# Mutating an antibody against a Sce7726 family protein

A methionine stands out from a helix near the C-terminus of the target, a bacterial Sce7726 family protein, offering a flexible, greasy side chain to an antibody Fv.

Target sequence: MKMAEETVGDSEIRDALSRFISNKYKDKTSTFLIEELGLCRGQVRVDFVVVERLLHGFEIKSDKDDLRRLTRQVDFYSRVLDKATIVVGTRHLIKMQNSVPDWWGILCYEHKANGLHFNTIRLERKNPQRDPRSLVELLWLDEAIALLEGKNAAMGVRSKPRRYVWDKVCRYFEVEEIAKNVREVLKERVMTRALQQPS

Starting Fv: VH: EVQLVESGGGLVQPGGSLRLSCEASEITISKFDMNWVRQAPGKGLEWVSIIDRFGDTSYADSVKGRFTISRDNSKNTMYLQMNSLRAEDTAVYYCARNIQGVGFVFWGQGTLVTVSS VL: QSVLTQPPSVSAAPGQKVTISCSGSSSNIGSNSVSWYQQLPGTAPKLLIYDKDKRPSGIPDRFSGSKSGTSATLGITGLQTGDEADYYCGTWDSSTSSWVFGGGTKLTVL

The two are predicted to dock like this:
């Protein structure tokens, strides 16, 4: 039996968006692309994240999607991303303009004779506020401890719960320092994933 | 272990043609940006061509119109069709996987192309 | 003629430090990050440094990289005879939409 047609449509939008992102970032040496990045200890996953000087997430809400998860996704993504863009079809476009914060960008896809095309409805702006605790939770325990070691603040932390380590990082680092280290760690993970070569 | 194995090099006269192959193992080449990089004897590295994971291609100016990169996903193999070969095309040709943000992470052993009368 | 300029050779004794420079322009090193490659005699190049200063797994921390303006530098400390190789810098050139490399630097360990 064939799978539901909604799965096929979602794959086409994802492939087209991936190409659009790749073409937008012509500099191939400093731009990293991550698919399905888990946030807030895996409670949500961002469809695409571009890592460069900023962390830019893209979330797809196709015409076939319901919007039940949108409020939660907007909340969690807005805690950590520097920029966010919602990618919608025409069905959801009007609702979406009122469903995401003003600093979120909006792209609208549409089918044309030669495939999918993306129209920029609203450009993204930089996130006015990020949550340092949500950012530090993107680090693995050893990565967070390594930050504290760089400040000579890691004594005794290995015997403490992860919450203690996260709180200590938030006390010792400004939000932009945490965000910068998160971006560097995510870039290192791209390299590590590439070397593992899953089937 | 990821392996890229080039083949198809050899001696050819100016104006001739060769097709190089790069067979990959442990990776699926259609998921990555795949490249040809060449090195003339005693010289440095020169990027030649890319086929990205979407199938889009690009070429160095020195080979445009003469070289064509392609792939056969069913054989997990990338190709370089080289036409109208010139003496300056003499080089070891490497197959290399580029990772955006990183560079050329995996390299084959190279295959020698000699263009001589 | 390479787009990026490197010294043709450098040498130093075992245990010492050496630096290898890579000079480019605003359209390449000035706007983009840099990678470094080691090529041992008779072998293919191997990625040594990426994103100007990062090491892949398995590269010892005595290899380091940096970038300033339109120039990049590879540093090697605690030199070993096994480090004797050719070293290349590489980057993206935005004006030509292509990858460019330095001409290479031969390191001799005396």
């Amino acid at each position: 039996m064939k799978m539901a047609e909604e799965t096929v449509g979602d794959s086409e939008i994802r492939d087209a968006l991936s190409r659009f992102i790749s073409n937008k970032y012509k500099d191939k040496t400093s731009t990293f692309l991550i698919e399905e990045l888990g946030l807030c200890r895996g409670q949500v996953r961002v469809d695409f994240v571009v890592v460069e000087r900023l962390l830019h997430g893209f979330e797809i809400k196709s015409d076939k999607d319901d919007l039940r998860r949108l409020t939660r996704q907007v909340d969690f993504y807005s805690r950590v991303l520097d920029k966010a863009t919602i990618v919608v079809g025409t069905r959801h476009l009007i609702k979406m303009q009122n469903s995401v914060p003003d600093w979120w960008g909006i792209l609208c896809y549409e089918h044309k004779a030669n495939g999918l095309h993306f129209n920029t409805i609203r450009l993204e702006r930089k996130n006015p506020q990020r949550d340092p605790r949500s950012l530090v939770e993107l680090l693995w325990l050893d990565e967070a401890i390594a930050l504290l070691e760089g400040k000579n603040a890691a004594m005794g932390v290995r015997s403490k719960p992860r919450r203690y380590v996260w709180d200590k990082v938030c006390r010792y680092f400004e939000v932009e320092e945490i965000a910068k280290n998160v971006r560097e760690v995510l870039k290192e993970r791209v390299m590590t994933r590439a070397l593992q070569q899953p089937s | 272990e990821v392996q890229l194995v080039e083949s198809g090099g050899g001696l050819v006269q100016p104006g001739g043609s060769l097709r190089l192959s790069c067979e990959a193992s442990e990776i699926t080449i259609s998921k990555f940006d795949m490249n040809w990089v060449r090195q003339a004897p005693g010289k440095g590295l020169e990027w030649v061509s890319i086929i990205d994971r979407f199938g889009d291609t690009s070429y160095a100016d020195s080979v445009k119109g003469r070289f064509t990169i392609s792939r056969d996903n069913s054989k997990n193999t990338m190709y370089l069709q080289m036409n109208s070969l010139r003496a300056e095309d003499t080089a070891v040709y490497y197959c290399a996987r580029n990772i955006q943000g990183v560079g050329f992470v995996f390299w084959g052993q190279g295959t020698l192309v000699t263009v001589s009368s | 003629q390479s787009v990026l300029t490197q010294p043709p050779s450098v040498s130093a004794a075992p245990g010492q430090k050496v630096t290898i420079s890579c000079s480019g322009s605003s359209s390449n090193i000035g706007s983009n990050s840099v990678s470094w490659y080691q090529q041992l005699p008779g072998t293919a190049p191997k990625l040594l440094i990426y994103d100007k200063d990062k090491r892949p797994s398995g590269i010892p921390d005595r290899f380091s990289g940096s970038k300033s303006g339109t120039s990049a530098t590879l540093g090697i400390t605690g030199l070993q005879t096994g480090d004797e190789a050719d070293y290349y810098c590489g980057t993206w050139d935005s004006s030509t939409s292509s990858w460019v490399f330095g001409g290479g630097t031969k390191l001799t360990v005396l």

Structures and outcomes here all come from computation, and none is measured. Antibody residues are marked HC (heavy chain) or LC (light chain) and numbered sequentially along each chain. Unmarked residues belong to the target.

That methionine is Met191, and its helix also holds Ala194 and Leu195. The starting Fv also reaches a polar loop around Thr29 and a second helix bearing Ser18 and Arg19. Each step mutates the reference, the best design so far, and is compared with it.

1. HC Phe54Ile, HC Ile99Val and LC Tyr50Lys leave predicted affinity about level. The Fv adopts a different pose, with HC Ile54 against Tyr164 and Lys168, whereas the phenylalanine lay on Ser18 and Arg19. HC 99 lets go of Ala194, and LC 50 of Met191. The starting design remains the reference.

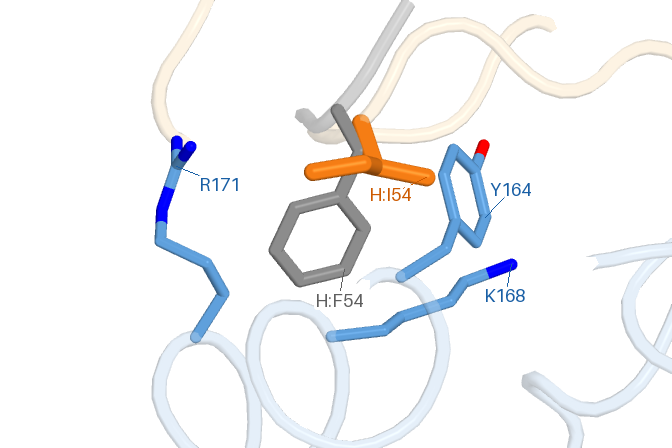
HC Phe54Ile near Tyr164, Lys168 and Arg171, with the old binder laid onto the new pose, the old side chain gray, the new one orange and target residues blue. The close-ups each come from a single predicted structure, whose polar contacts are dashed; the text counts only contacts that most of the models share.

2. With HC Glu26Leu, HC Phe32Met and HC Gln100Glu, the predicted effect is negative. No reliable pose emerges. Previously, HC Glu26 grazed Gln197, HC Phe32 had no lasting contact, and HC Gln100 in CDR-H3 rested on Lys28. An acid may suit that loop's backbone carbonyls poorly, though the other mutations could also be responsible.

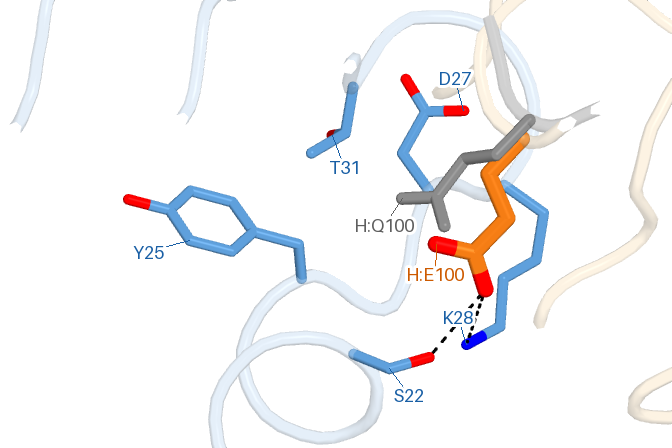
HC Gln100Glu beside Tyr25, Asp27 and Lys28.

3. HC Gln100Lys with LC Ser94Asn scores above the reference. Where the glutamine simply leaned on Lys28, the lysine hydrogen-bonds to the backbone of Tyr25, Lys28 and Thr31 and lies along Thr29. Its amine is a natural donor to carbonyl oxygens, which probably helps. LC Asn94 brushes Asp27, and the pose shifts, breaking the backbone bond between HC Gly101 and Lys28. Both mutations carry forward.

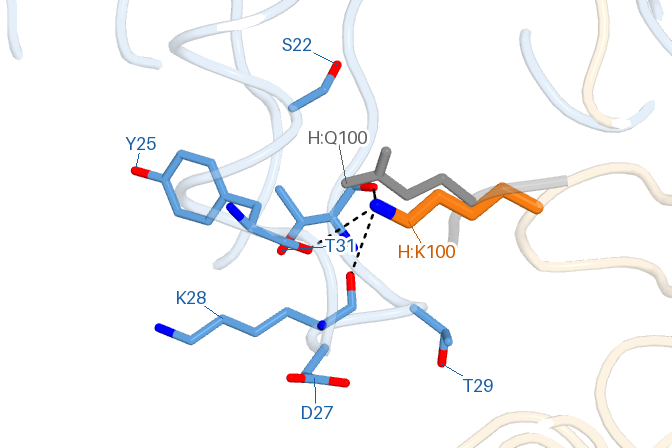
HC Gln100Lys among Tyr25, Lys28, Thr29 and Thr31.

4. HC Asp56Tyr and LC Ser31Gly have a neutral predicted effect. The CDR-H2 salt bridge to Arg19 gives way to a glancing tyrosine contact with Arg19 and Asn23, while LC 31 stays out of contact. The salt bridge therefore looks dispensable. The reference stands.

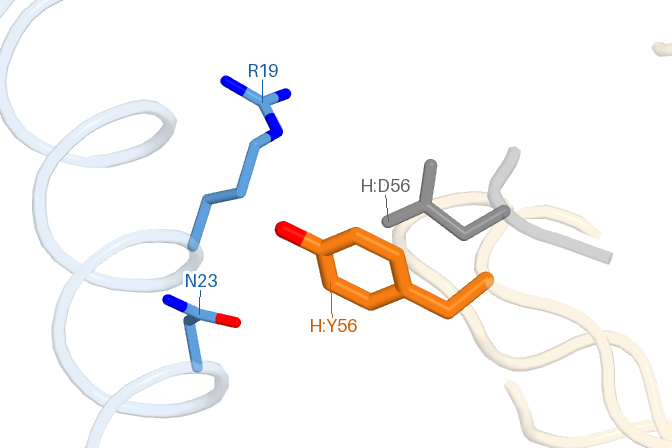
HC Asp56Tyr next to Arg19 and Asn23.

5. HC Phe106His plus LC Tyr50Glu scores level with the reference. HC Phe106 had rested on Gln197, and the framework residue LC Tyr50 on Met191 and Leu195. Neither polar replacement holds a contact, and the Fv docks differently, so the tie says little about the original site. Neither is kept.

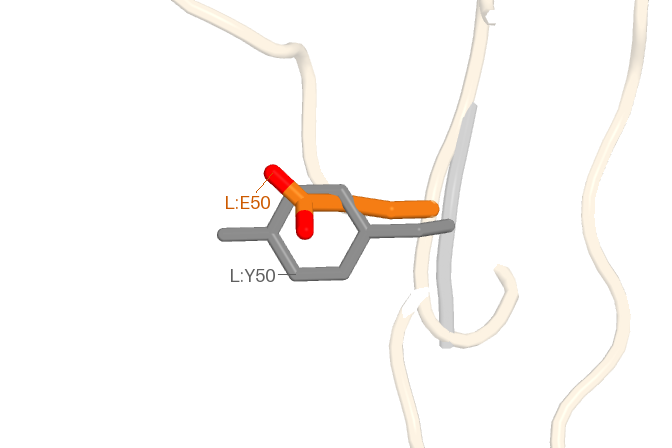
LC Tyr50Glu, with the old binder laid onto the new pose and no target residue close enough to draw.

6. After HC Glu26Ile, HC Gly101Ser and HC Phe106Gln, predicted affinity is essentially unchanged. HC Ser101 forms a backbone-to-backbone hydrogen bond with Thr29 and meets Phe32, both of which the glycine only skimmed. Meanwhile HC 106 loses Gln197, and HC 26 its faint contact with the target's tail. Gains and losses may cancel, and the reference stays.

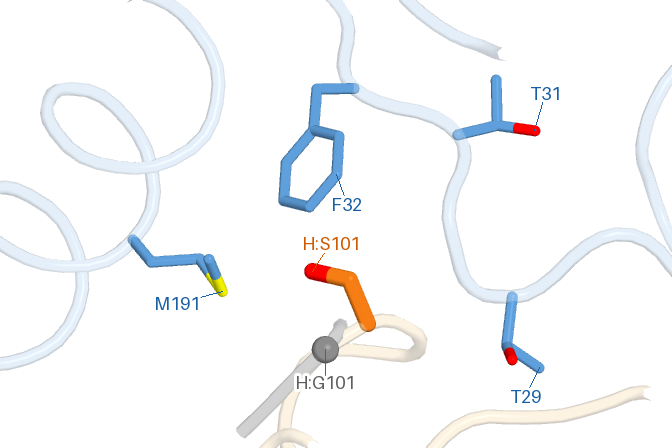
HC Gly101Ser near Thr29, Phe32 and Met191.

7. HC Ile27Glu, HC Phe54Asp and HC Arg97Asn send predicted affinity sharply down. The complex cannot be placed reliably. HC Ile27 had no stable contact and HC Arg97 only slight ones, but HC Phe54 covered Ser18, Arg19 and Ser22. Aspartate offers none of that flat surface, making it a plausible culprit.

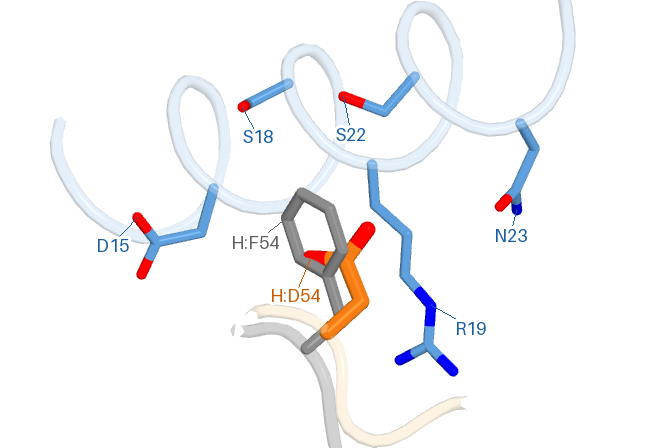
HC Phe54Asp near Ser18, Arg19 and Ser22, with the variant laid onto the earlier pose.

8. The pair HC Phe106Arg and LC Tyr50Asn scores far below the reference. Its pose is too uncertain to read. As in step 5, the rings against Gln197 and the Met191–Leu195 patch are gone. Polar groups seem poor partners for that patch, but the contacts do not explain why this pair fares so much worse.

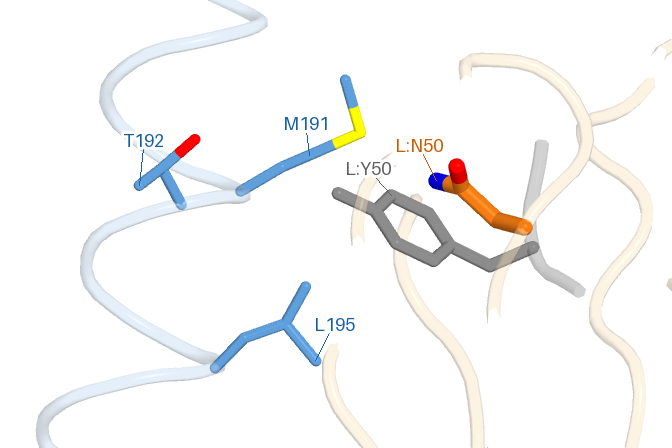
LC Tyr50Asn beside Met191, Thr192 and Leu195.

9. For HC Lys100Arg, LC Trp92Phe and LC Asn94Asp, the predicted effect is strongly negative. No dependable pose results. In the reference, HC Lys100 bonds to the loop backbone and LC Trp92 to Asp27. Phenylalanine lacks the indole NH for that bond, and LC Asp94 would put an acid beside Asp27, so either CDR-L3 mutation could contribute.

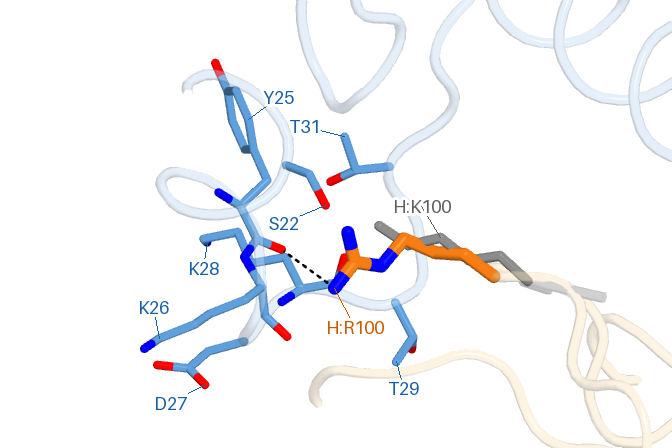
HC Lys100Arg beside the stretch from Tyr25 to Thr31.

10. Combining HC Gly101Asn, LC Ser33Asn and LC Tyr50Gly decreases predicted affinity. The docking becomes uncertain. The small HC Gly101 and LC Ser33 both sat lightly against Thr29, where asparagines may be crowded, and glycine removes the ring covering Met191 and Leu195.

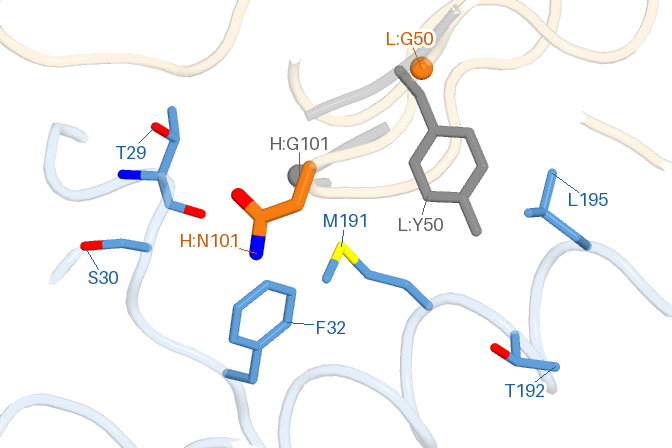
LC Tyr50Gly and HC Gly101Asn near Thr29, Met191 and Leu195, with the variant laid onto the earlier pose.

11. HC Val105Pro, HC Phe106Trp and LC Ser31Asp produce a large increase in predicted affinity. HC Pro105 keeps the valine's contact with Leu195 and may stiffen CDR-H3. The broader ring of HC Trp106 exchanges Gln197 for Leu195 and Pro198, and HC Ile27 also settles against Pro198. LC 31 remains out of contact. Better nonpolar packing is a likely explanation, although no mutation is isolated. This becomes the reference.

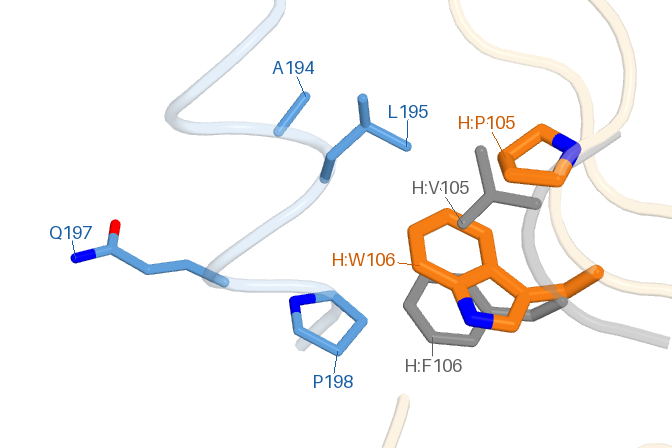
HC Phe106Trp and HC Val105Pro near Leu195, Gln197 and Pro198.

12. A variant with HC Ile27Leu, HC Phe54Asn and HC Lys100Tyr scores far below the reference. It finds no convincing pose. The replaced residues held Pro198, the Arg19 helix and the loop backbone, respectively. Asparagine offers little packing surface and tyrosine lacks lysine's flexible, charged tip, but the blame cannot be divided.

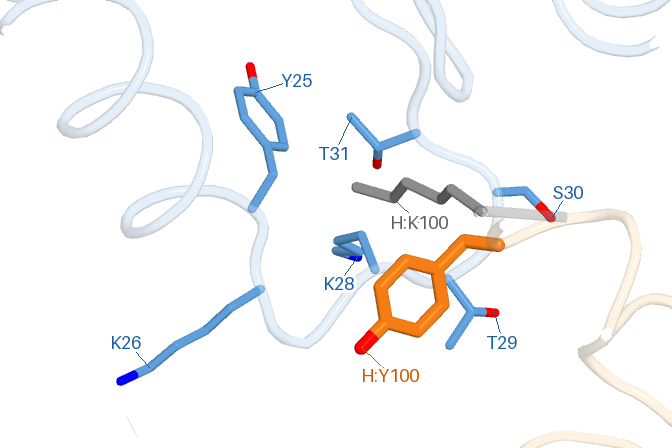
HC Lys100Tyr near Tyr25, Lys28, Thr29 and Thr31.

13. HC Lys100Arg and LC Asp51Tyr make little difference to predicted affinity. The arginine keeps the backbone bonds to Lys28 and Thr31, drops Tyr25 and reaches Phe32. LC Tyr51 retains Met191 and adds a hydrogen bond to Glu184. Arginine can evidently fit here, which casts suspicion on the LC mutations in step 9. The reference is unchanged.

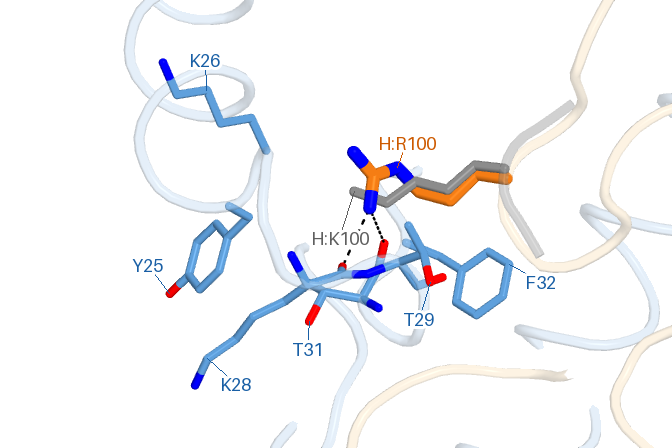
HC Lys100Arg among Lys28, Thr29, Thr31 and Phe32.

14. With HC Arg97Ile, HC Ile99Leu and HC Trp106Ile, predicted affinity decreases steeply. HC Ile97 cannot make the arginine's hydrogen bond to the Pro198 backbone. HC Leu99 keeps Ala194 but loses Leu195, and HC Ile106 keeps Leu195 but loses Pro198. As the pose shifts, HC Val2 and HC Ile27 leave Pro198 too, suggesting that hold on the tail matters.

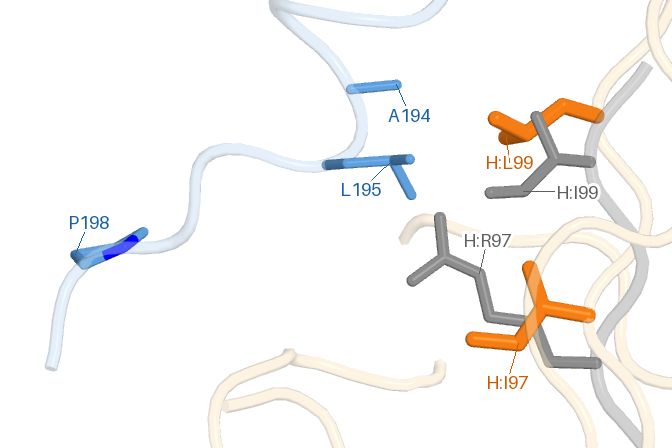
HC Ile99Leu and HC Arg97Ile near Ala194, Leu195 and Pro198.

15. The predicted effect of HC Asn98Ser, HC Ile99Val and LC Pro56Gln is positive. The shorter HC Val99 keeps Ala194 and gives up Leu195, which LC Gln56 now meets from CDR-L2, where proline made no lasting contact. HC 98 stays off the target. Backbone bonds also rearrange: HC Arg97 moves from Pro198 to Ala194, HC Lys100 trades Lys28 for Lys26, and HC Val2 gains Gln197. The fit may simply be closer overall. All three mutations join the reference.

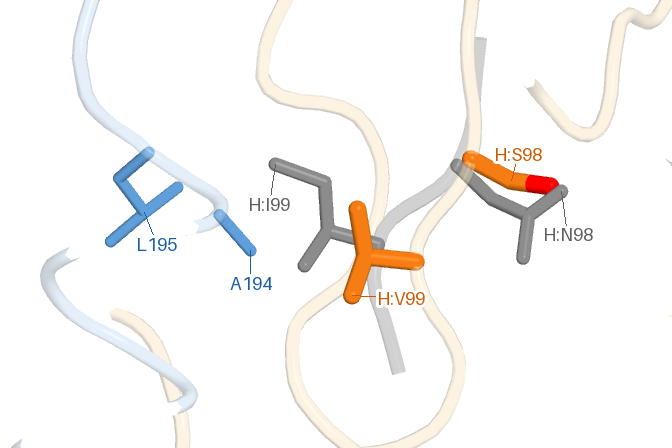
HC Ile99Val and HC Asn98Ser beside Ala194 and Leu195.

16. HC Lys100Ile, LC Ser33Gly and LC Asn94Leu have a strongly negative predicted effect. HC Ile100 cannot replace the lysine's bond to the Lys26 backbone and only skims Thr31, Phe32 and Met191. LC Gly33 loses the serine's bond to Ser30, while LC Leu94 still lies against Asp27. Stripping hydrogen-bonding groups from a polar loop's partners probably accounts for the fall.

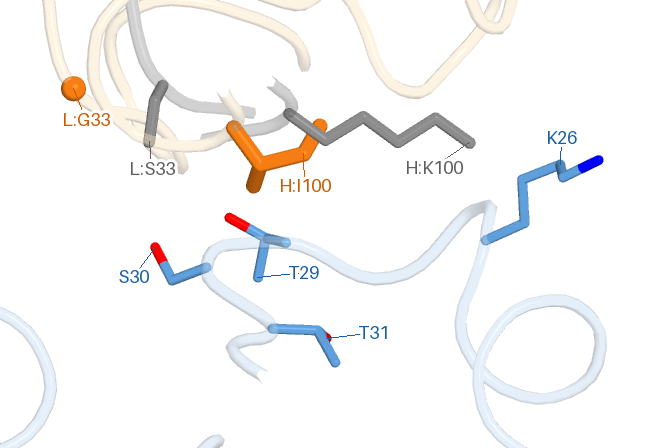
HC Lys100Ile and LC Ser33Gly near Lys26, Thr29 and Ser30.

The best design is the one from step 15, which scores far above the start and has a confidently predicted interface. It carries HC Asn98Ser, Ile99Val, Gln100Lys, Val105Pro and Phe106Trp, along with LC Ser31Asp, Pro56Gln and Ser94Asn.

Final Fv: VH: EVQLVESGGGLVQPGGSLRLSCEASEITISKFDMNWVRQAPGKGLEWVSIIDRFGDTSYADSVKGRFTISRDNSKNTMYLQMNSLRAEDTAVYYCARSVKGVGFPWWGQGTLVTVSS VL: QSVLTQPPSVSAAPGQKVTISCSGSSSNIGDNSVSWYQQLPGTAPKLLIYDKDKRQSGIPDRFSGSKSGTSATLGITGLQTGDEADYYCGTWDNSTSSWVFGGGTKLTVL

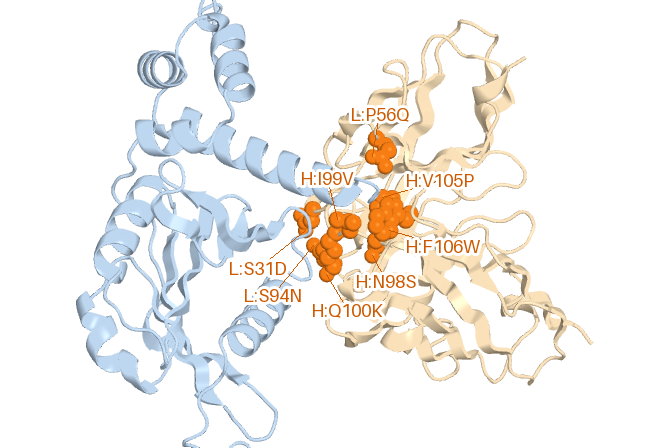
The final complex, with the target pale blue, the binder pale orange and side chains that differ from the start as orange spheres.

At the polar loop, the predictions favor hydrogen-bonding partners. That means a long, positive side chain at HC 100, either lysine or arginine, with LC Asn32, LC Ser33, LC Trp92 and LC Ser97 bonding to Thr29, Ser30 and Asp27.

Around Met191, Ala194 and Leu195, they favor close packing from HC Val99, HC Val102, HC Pro105, LC Tyr50 and LC Gln56. HC Arg97 bonds to the backbone there, and HC Val2 and HC Ile27 hold Pro198. HC Trp106 arrives with the largest gain, though it is not among the final model's main contacts. On the Arg19 helix, the ring of HC Phe54 appears to matter more than the neighboring salt bridge.

The predictions argue against glutamate, tyrosine or isoleucine at HC 100, small polar residues at HC 54, and removing HC Arg97. They also discourage replacing LC Tyr50, since every such variant changes or loses the pose. Because mutations always come in groups, each of these preferences is an inference.